# An antibody Fv against Veg protein, mutant by mutant

We started with an antibody Fv that sat against a helix near the N-terminus of Veg protein, from Actinomycetota, and reached across to a patch near its C-terminus. All structures here were predicted, and every effect on binding was computed from them, not measured.

Our target: MKVNVLQRIREDLKECLGEKLKVRANKGRKVVVENMAVLEETYPHVFVVRVDAKTAPGQRISYSYTDIITKTVELSKPDSEEDMFVWLSS

Our starting design: VH: EVQLVESGGGVVQPGRSLRLSCAASGFTFSDNFMHWVRQAPGRGLEWVAVITAERGKKHYVDSVKGRFTISRDNSKNTLYLQMNSLRAEDTAVYFCASDEYPPHKYPEYWGQGTLVTVSS VL: DIQMTQSPSSLSASVGDRVTITCRASQSILFFLNWYQQKPGKAPNLLIFAASNLKSGVPSRFSGSGSGTEFTLTISSLQPEDFAAYYCLQDFGRPFTFGQGTRLEIK

A model of the two together, with the target as the first chain:
């Protein structure tokens, strides 16, 4: 995997700090979970979201930028079906 | 139809300030990142600044850092560029532009520009 | 900053000619390279995005290719309305940077 791809993903997410995103995560065992979350932090290798949970304080979940490449997690705007990183699929 | 209309250009002396505005219509202004790009007379294009969402990040070319401030008012569909401590080399036509990020960060729609002349 | 070196700086060609303009990046920018056309006194217009994708409404005689550090804009059969300046722009990393431009003159 090229360093430039990971660098671009990290920089794109930094520009969305504090924004609400739709997070679609593959939890394994054919379980796919879709939640609204706020992008709270970006670190060199991981980013952190806070999931919007109606029944409890929102949980902080971290993902690696590689999880975006492998589509273990997909991110989009709250009202869109288009992946923020659609350019990875070419 | 997307429209971007710049205003506020003029002739000013070095060291003075000027504020440019860009009125936007024909799209949901709050969804797009907004850019300023300039072109000195007879010269090439230079990207100057971008502002992401209303409370988002701002980025500048090094030559204007500390002197120029990009801002937006989403309730008025208006982009601004506050230019302080103007220098002769800031003389240019200033274009307002919008992108469609995510996923496209390149400027796609452009205004016609407003001329800023900085001379003694 | 990522430097974009565009060549040639100017070019004269006849109607019907095939024209090639190149841009070279100082580091890999993947495919995040865009081409603009600018006519005198006008704002730039996007022709090609992501190295090779033709913007809707742009004539099919325009095409783009390349990735990494070297990119090409081609006009397959030059028309009189193609007299303009052409610029590449990298949108891989901020600050975004343009090539210095190519002036295309029709003779």
């Amino acid at each position: 995997m090229k360093v430039n791809v990971l660098q671009r993903i990290r920089e794109d997410l930094k520009e969305c700090l504090g924004e609400k995103l739709k997070v679609r995560a593959n939890k394994g065992r054919k379980v796919v979970v879709e939640n609204m979350a706020v992008l709270e932090e970006t670190y060199p290798h991981v980013f952190v979201v806070r999931v919007d949970a109606k029944t409890a304080p929102g949980q902080r979940i971290s993902y690696s930028y590689t999880d975006i490449i492998t589509k273990t997690v997909e991110l989009s705007k709250p009202d869109s079906e288009e992946d923020m990183f659609v350019w990875l699929s070419s | 139809e997307v429209q971007l209309v710049e205003s506020g250009g003029g002739v000013v002396q070095p060291g003075r300030s000027l504020r440019l505005s860009c009125a936007a219509s024909g799209f949901t202004f709050s969804d797009n990142f907004m850019h300023w790009v300039r072109q000195a007379p007879g010269r090439g294009l230079e990207w100057v600044a971008v502002i992401t969402a209303e409370r988002g990040k701002k980025h500048y070319v090094d030559s204007v850092k500390g002197r120029f401030t990009i801002s937006r008012d989403n309730s008025k569909n208006t982009l601004y560029l506050q230019m302080n401590s103007l220098r002769a080399e800031d003389t240019a036509v200033y274009f307002c532009a919008s992108d469609e990020y995510p996923p496209h960060k390149y400027p796609e729609y452009w205004g016609q520009g407003t001329l800023v002349t900085v001379s003694s | 900053d990522i430097q974009m070196t565009q060549s040639p700086s100017s070019l004269s060609a006849s109607v019907g000619d095939r024209v090639t303009i190149t841009c070279r990046a100082s580091q890999s920018i993947l495919f995040f390279l865009n081409w603009y056309q600018q006519k005198p006194g006008k704002a730039p217009n996007l022709l090609i995005f992501a190295a090779s994708n033709l913007k809707s409404g742009v004539p099919s005689r325009f095409s783009g290719s390349g990735s990494g550090t070297e990119f090409t804009l081609t006009i397959s059969s030059l028309q009189p309305e193609d007299f303009a300046a052409y610029y590449c722009l990298q949108d891989f990393g901020r600050p975004f940077t343009f090539g210095q431009g190519t002036r295309l003159e029709i003779k």

HC and LC mark the binder's heavy and light chains, each numbered sequentially and not by an antibody scheme.

Let's walk along that helix. At one end, LC Ser28 made a backbone hydrogen bond with target Asn4, and LC Leu30 rested on Asn4 and Val5. LC Phe32, Asp91 and Phe92 gathered around target Arg8. Farther along, the target turned acidic: its Asp12 and Glu15 formed salt bridges with HC Lys105, and Glu15 also paired with LC Arg94. On the C-terminal patch, HC Pro102 and Pro103 covered target Lys77, Glu82, Met84 and Val86, while LC Phe31 and Phe32 met target Trp87.

## 1. LC Gly93 to Leu

Our first mutant changed LC Gly93, in CDR-L3, to Leu. The glycine had no lasting contact with the target. Looking at this mutation, the predicted binding verdict was favorable, and the mutant became the current lead.

The leucine lay against target Gln7 and Glu11. Both have polar tips, but their methylene groups offer nonpolar surface, and covering it probably extended the interface.

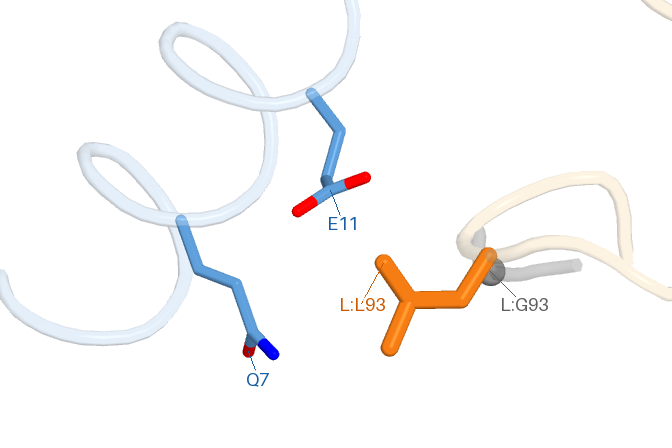
LC Gly93 to Leu beside target Gln7 and Glu11, with the old residue gray, the new one orange and the target's residues blue. Throughout, dashed lines are the polar contacts of just the one model drawn; some don't hold up in repeat predictions, and the text doesn't count them.

## 2. LC Phe31 to Tyr, Phe32 to Leu and Leu93 to Ile

Next, LC Phe31 became Tyr, Phe32 became Leu and Leu93 became Ile. Both CDR-L1 rings had touched target Trp87, Phe32 had also met Arg8, and Leu93 had covered Gln7 and Glu11. The short version: much worse predicted binding.

The complex could not be placed with confidence, so we had no new contacts to read. Losing an aromatic face beside arginine and tryptophan could have been costly, but any of the three mutations might have been responsible.

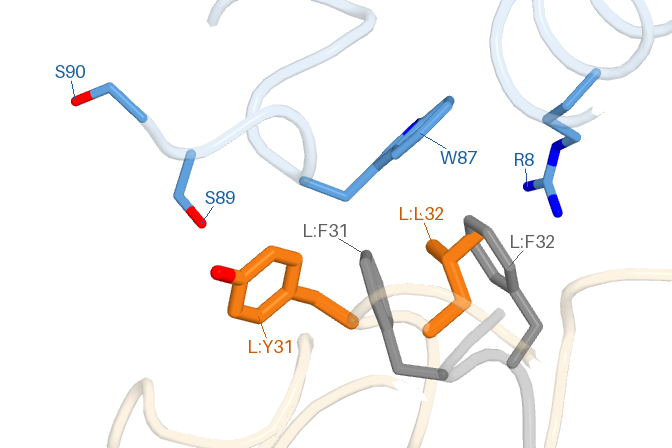
LC Phe32 to Leu and Phe31 to Tyr, with target Arg8, Trp87, Ser89 and Ser90.

## 3. HC Pro103 to Leu and LC Leu93 to Ala

This mutant paired HC Pro103 to Leu, in CDR-H3, with LC Leu93 to Ala. In the current lead, the proline sat on target Val86 and the leucine on Gln7 and Glu11. The computed verdict on this variant: an impaired binder.

HC Leu103 met target Glu82 instead, and LC Ala93 only grazed Glu11. HC His59 gained a hydrogen bond to target Glu15, but LC Phe92 came off Arg8. The lost packing plausibly outweighed that gain.

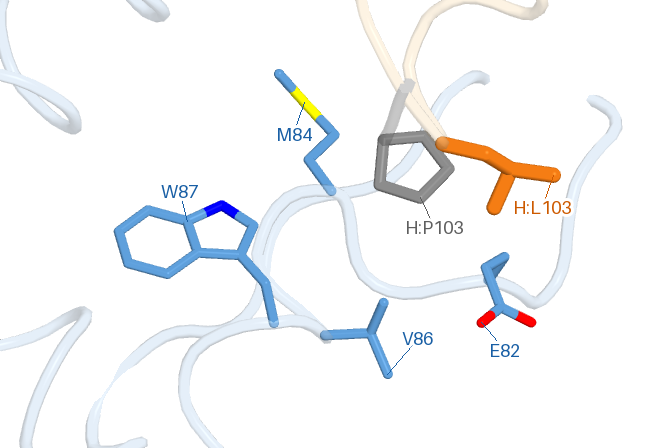
HC Pro103 to Leu, with target Glu82, Met84, Val86 and Trp87.

## 4. HC Pro103 to Trp

Here HC Pro103, the neighbor of target Val86, changed alone, to Trp. For this mutant, modelled binding was diminished relative to the current lead.

Yet the tryptophan kept target Val86, reached Trp87 and made a backbone hydrogen bond with Arg8, while HC Arg55 picked up Gly18. Those contacts did not explain the loss. Proline restricts the backbone, so perhaps both leucine and tryptophan gave up a useful loop shape.

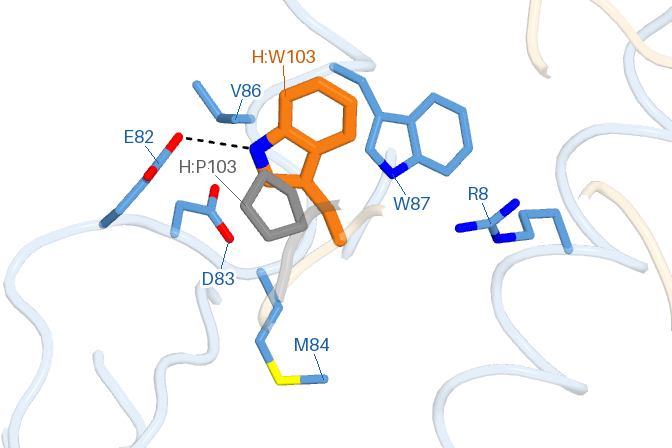
HC Pro103 to Trp, with target residues including Arg8, Val86 and Trp87.

## 5. HC Lys105 to Ser and LC Asp91 to Val

Now two charges changed: HC Lys105 to Ser in CDR-H3 and LC Asp91 to Val in CDR-L3. The lysine had bridged target Asp12 and Glu15 while lying against the like-charged Arg8, with which the aspartate made a backbone hydrogen bond. This variant was predicted to lose a great deal of affinity.

No reliable arrangement of the complex emerged. Removing the salt bridges was a likely cause, though the valine's share could not be separated.

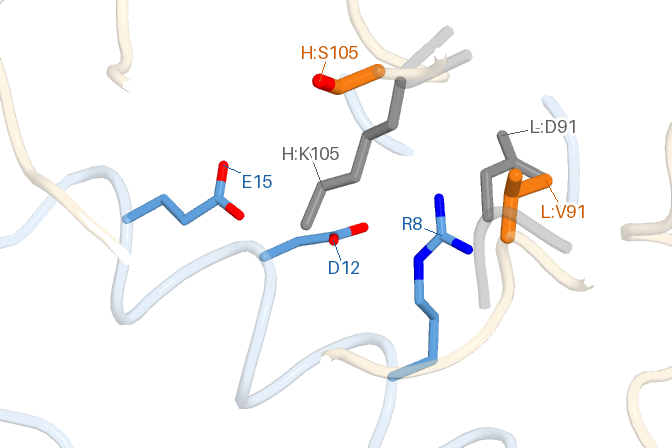
HC Lys105 to Ser and LC Asp91 to Val, with target Arg8, Asp12 and Glu15.

## 6. HC Gly56 to Met and LC Leu93 to Val

HC Gly56, a CDR-H2 residue with no regular partner, became Met, and LC Leu93, on target Gln7 and Glu11, became Val. Given these mutations, the variant was expected to fall far short of the current lead.

Again its position on the target was uncertain. Valine is shorter than leucine and, like isoleucine, branches next to the backbone, so it may have fitted poorly. Equally, CDR-H2 may have needed glycine's freedom to turn.

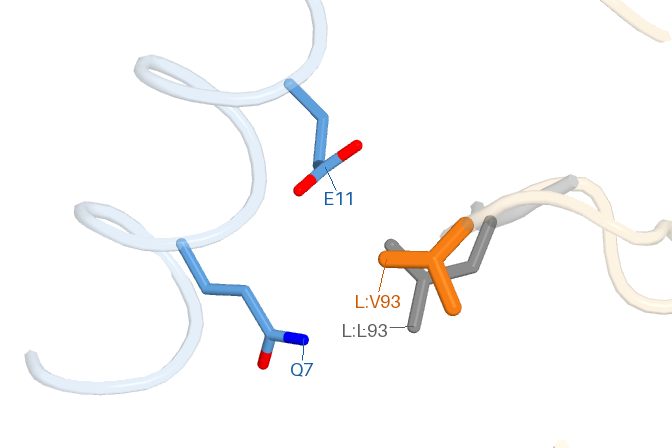
LC Leu93 to Val, with target Gln7 and Glu11.

## 7. LC Ser28 to Arg

In CDR-L1, LC Ser28 became Arg. In the current lead, the serine only brushed target Asn4. Looking at this mutation, the computed binding verdict was strongly unfavorable.

The arginine made a backbone hydrogen bond with target Asn4, and LC Gln27 also hydrogen-bonded to that residue, so the contacts left the result unexplained. Possibly a long, charged side chain was a poor match for this end of the helix.

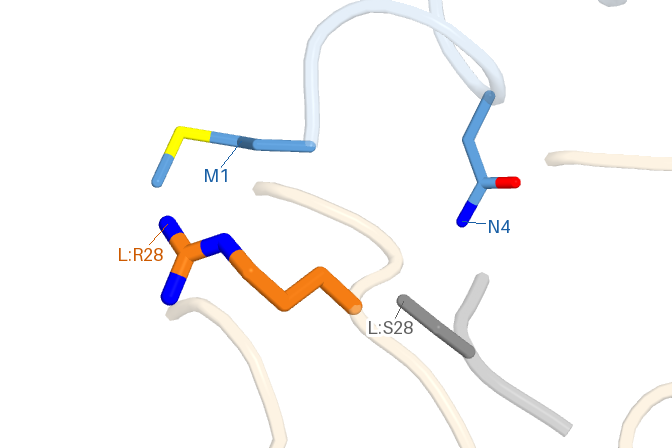
LC Ser28 to Arg, with target Met1 and Asn4.

## 8. HC Thr52 to Asp

Over in CDR-H2, HC Thr52, which leaned on target Glu15, became Asp. In short, binding was predicted to be far worse than the current lead's.

The aspartate hardly reached Glu15. Carboxylates repel one another, so the mutation probably traded useful packing for an unwelcome charge.

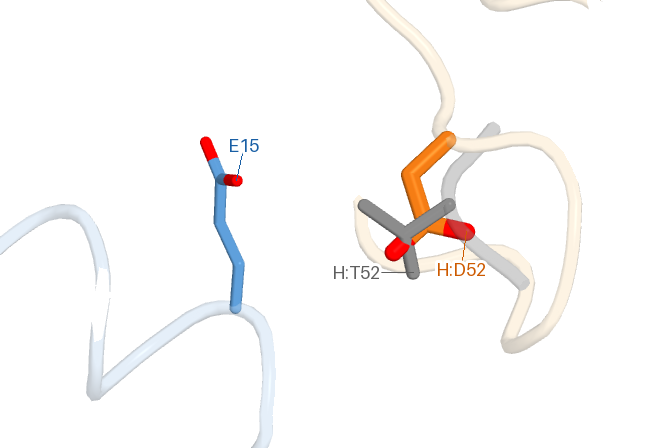
HC Thr52 to Asp, with target Glu15.

## 9. HC Phe33 to Met, HC Tyr101 to Phe and LC Ser28 to Asp

This mutant combined HC Phe33 to Met in CDR-H1, HC Tyr101 to Phe in CDR-H3 and LC Ser28 to Asp. All three had touched the target lightly: Phe33 at Glu15, Tyr101 at Asp12, Cys16, Lys77 and Met84, and Ser28 at Asn4. Our predicted verdict on this variant was an impaired binder.

HC Phe101 settled against target Lys77 but no longer brushed the others, while HC Met33 and LC Asp28 kept their glancing contacts. These small shifts pointed to no single cause.

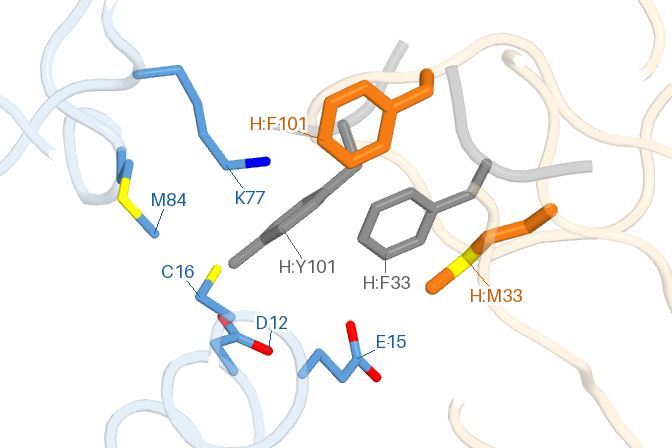
HC Tyr101 to Phe and Phe33 to Met, with target Asp12, Glu15, Cys16, Lys77 and Met84.

## 10. HC Lys57 to Tyr, HC Lys105 to Asp and LC Leu30 to Thr

HC Lys57, in CDR-H2 against target Leu17, became Tyr. HC Lys105, the partner of target Asp12 and Glu15, became Asp. LC Leu30, on target Asn4 and Val5, became Thr. In this mutant, computed binding was greatly diminished.

The Fv docked differently. HC Tyr57 touched target Leu17 and Gly18, HC Asp105 met Val38 and formed a salt bridge with Lys20, and LC Thr30 had no stable partner. Reversing the charge opposite two acids may have driven the move, though that mutation was never tested alone.

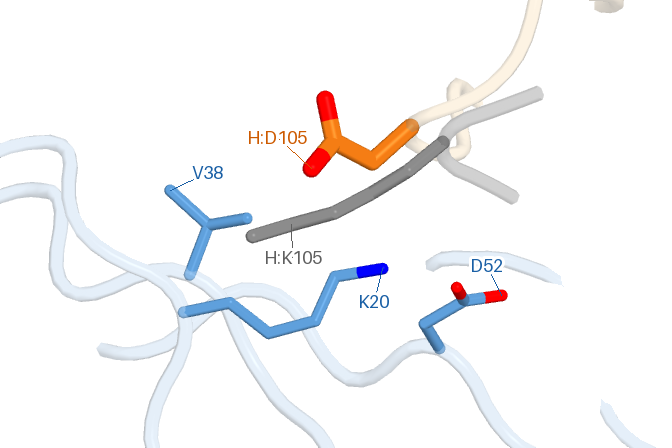
HC Lys105 to Asp, with target Lys20, Val38 and Asp52, and the old binder laid onto the new pose.

## 11. HC Asn32 to Ser and LC Phe31 to Pro

HC Asn32, in CDR-H1, became Ser, and LC Phe31 became Pro. The asparagine had made no consistent contact, while the phenylalanine had rested on target Trp87. This variant was predicted to gain affinity, and both mutations were carried forward in the current lead.

Neither new residue held onto the target, but HC His59 gained a hydrogen bond to target Glu15. The benefit was presumably indirect, perhaps through loop shape. The ring at LC position 31 appeared dispensable, at least in this pairing.

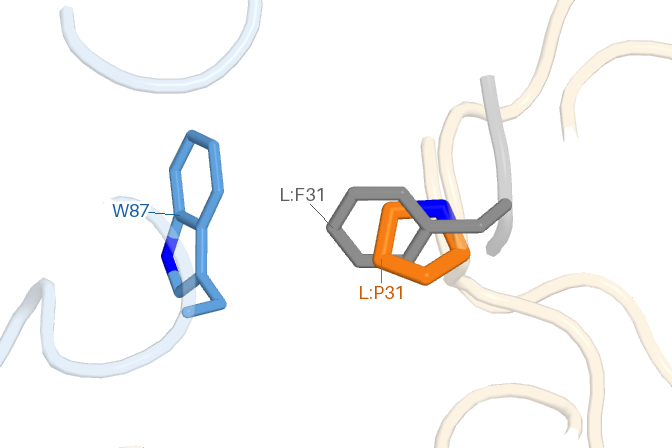
LC Phe31 to Pro, with target Trp87.

## 12. LC Arg94 to Phe

In CDR-L3, LC Arg94, which formed a salt bridge with target Glu15, became Phe. Given that mutation, the variant was expected to bind far less well than the current lead.

The ring only skimmed Glu15. HC Lys105 lost its own bridge to that glutamate and lay against target Arg8, HC Pro103 left Glu82, and HC Glu54 came near the like-charged Glu19. The arginine had probably anchored a wider network of charges.

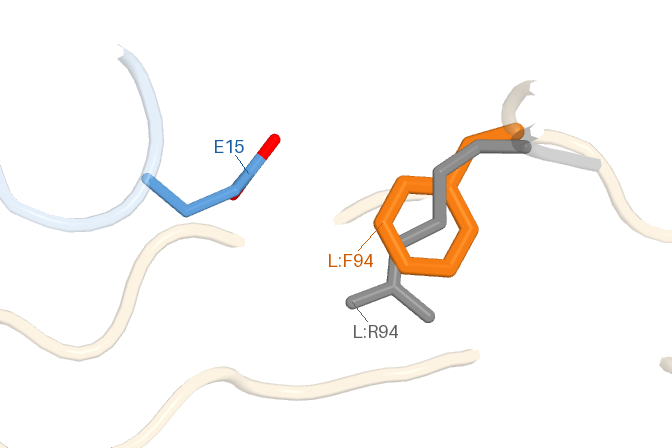
LC Arg94 to Phe, with target Glu15.

## 13. HC Ala53 to Gly, HC Arg55 to Ile and LC Ser28 to Asn

In CDR-H2, HC Ala53 became Gly and Arg55 became Ile, while LC Ser28 became Asn. The alanine had grazed target Glu19, the arginine had lain on Gly18, and the serine was by now hydrogen-bonded to Asn4, partly through backbone. Looking at the three together, the modelled binding verdict was favorable, and this mutant became the current lead.

HC Ile55 covered both Gly18 and Glu19 on the target's strand, HC Gly53 made no lasting contact, and LC Asn28 kept the backbone bond with Asn4. Broader packing by the isoleucine may have helped, but the credit belonged to the set.

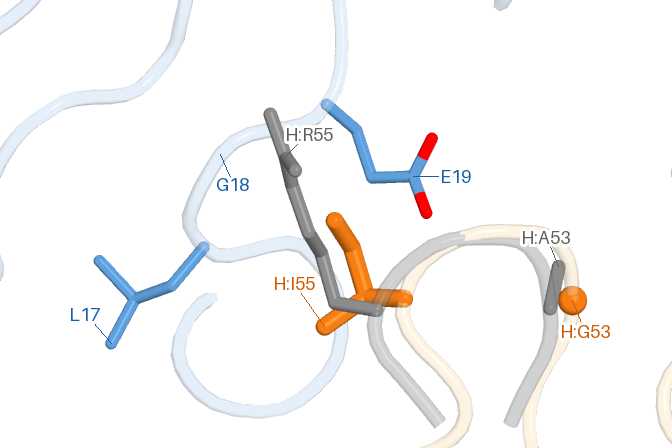
HC Arg55 to Ile and Ala53 to Gly, with target Leu17, Gly18 and Glu19.

## 14. LC Leu93 to Gly and Phe96 to Leu

Within CDR-L3, LC Leu93 went back to Gly and Phe96 became Leu. Leu93 had covered target Gln7 and Glu11, while Phe96 had no persistent contact. The short version for this pair: far weaker predicted binding.

Neither replacement engaged the target. HC His59 lost target Glu15 and LC Phe92 lost Arg8, although HC Glu54 gained a backbone hydrogen bond with Glu19. This agreed with our first mutant on the leucine's value, though Phe96 may also have supported the loop.

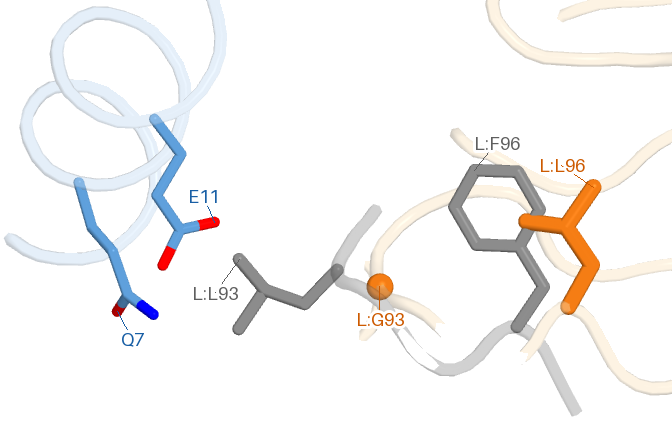
LC Leu93 to Gly and Phe96 to Leu, with target Gln7 and Glu11.

## 15. LC Leu30 to Arg

LC Leu30, in CDR-L1 against target Asn4 and Val5, became Arg. The verdict computed for this variant was a severely impaired binder, so the current lead stood.

The arginine found no steady partner, LC Leu93 slipped off target Glu11, and HC Lys105 moved against Arg8. This spot seemed to favor a hydrophobic side chain, since threonine had also lost contact here.

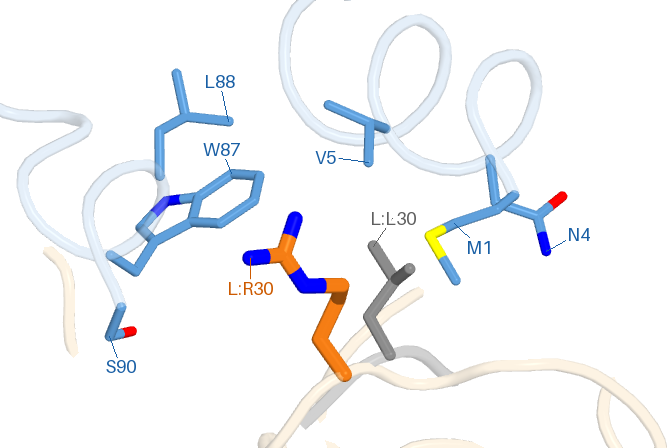
LC Leu30 to Arg, with target residues including Met1, Asn4, Val5 and Trp87.

## What this target wanted from a binder

The best design overall was mutant 13: VH: EVQLVESGGGVVQPGRSLRLSCAASGFTFSDSFMHWVRQAPGRGLEWVAVITGEIGKKHYVDSVKGRFTISRDNSKNTLYLQMNSLRAEDTAVYFCASDEYPPHKYPEYWGQGTLVTVSS VL: DIQMTQSPSSLSASVGDRVTITCRASQNILPFLNWYQQKPGKAPNLLIFAASNLKSGVPSRFSGSGSGTEFTLTISSLQPEDFAAYYCLQDFLRPFTFGQGTRLEIK

It carried HC Asn32 to Ser, Ala53 to Gly and Arg55 to Ile, with LC Ser28 to Asn, Phe31 to Pro and Gly93 to Leu. Its predicted binding was far better than the starting design's, with moderate confidence in the modelled interface.

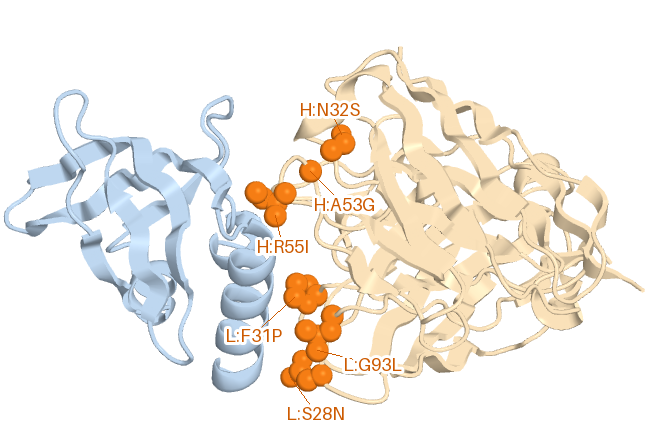
The final complex, with the target pale blue, the binder pale orange and side chains that differ from the start as orange spheres.

So what did the predictions favor? First, nonpolar cover along the target's helix: leucine at LC 30 for Asn4 and Val5, and leucine at LC 93 for Gln7 and Glu11, the only gain traced to a single mutation. Every lead also kept aromatic rings at LC 32 and 92, with LC Asp91, around target Arg8.

Second, they favored positive charge opposite target Asp12 and Glu15, supplied by HC Lys105 and LC Arg94, with a hydrogen bond from HC His59. Third, they favored keeping proline at HC 103, beside Pro102, over target Met84 and Val86. More tentatively, isoleucine at HC 55 suited target Gly18 and Glu19, and a small, neutral, polar residue at LC 28 suited Asn4.

The predictions argued against acids facing target Glu15, arginine at LC 28 or 30, bulky replacements for HC Pro103, and trimming LC Leu93. They also cautioned against trusting added contacts alone, since several mutants gained some and were still expected to bind less well.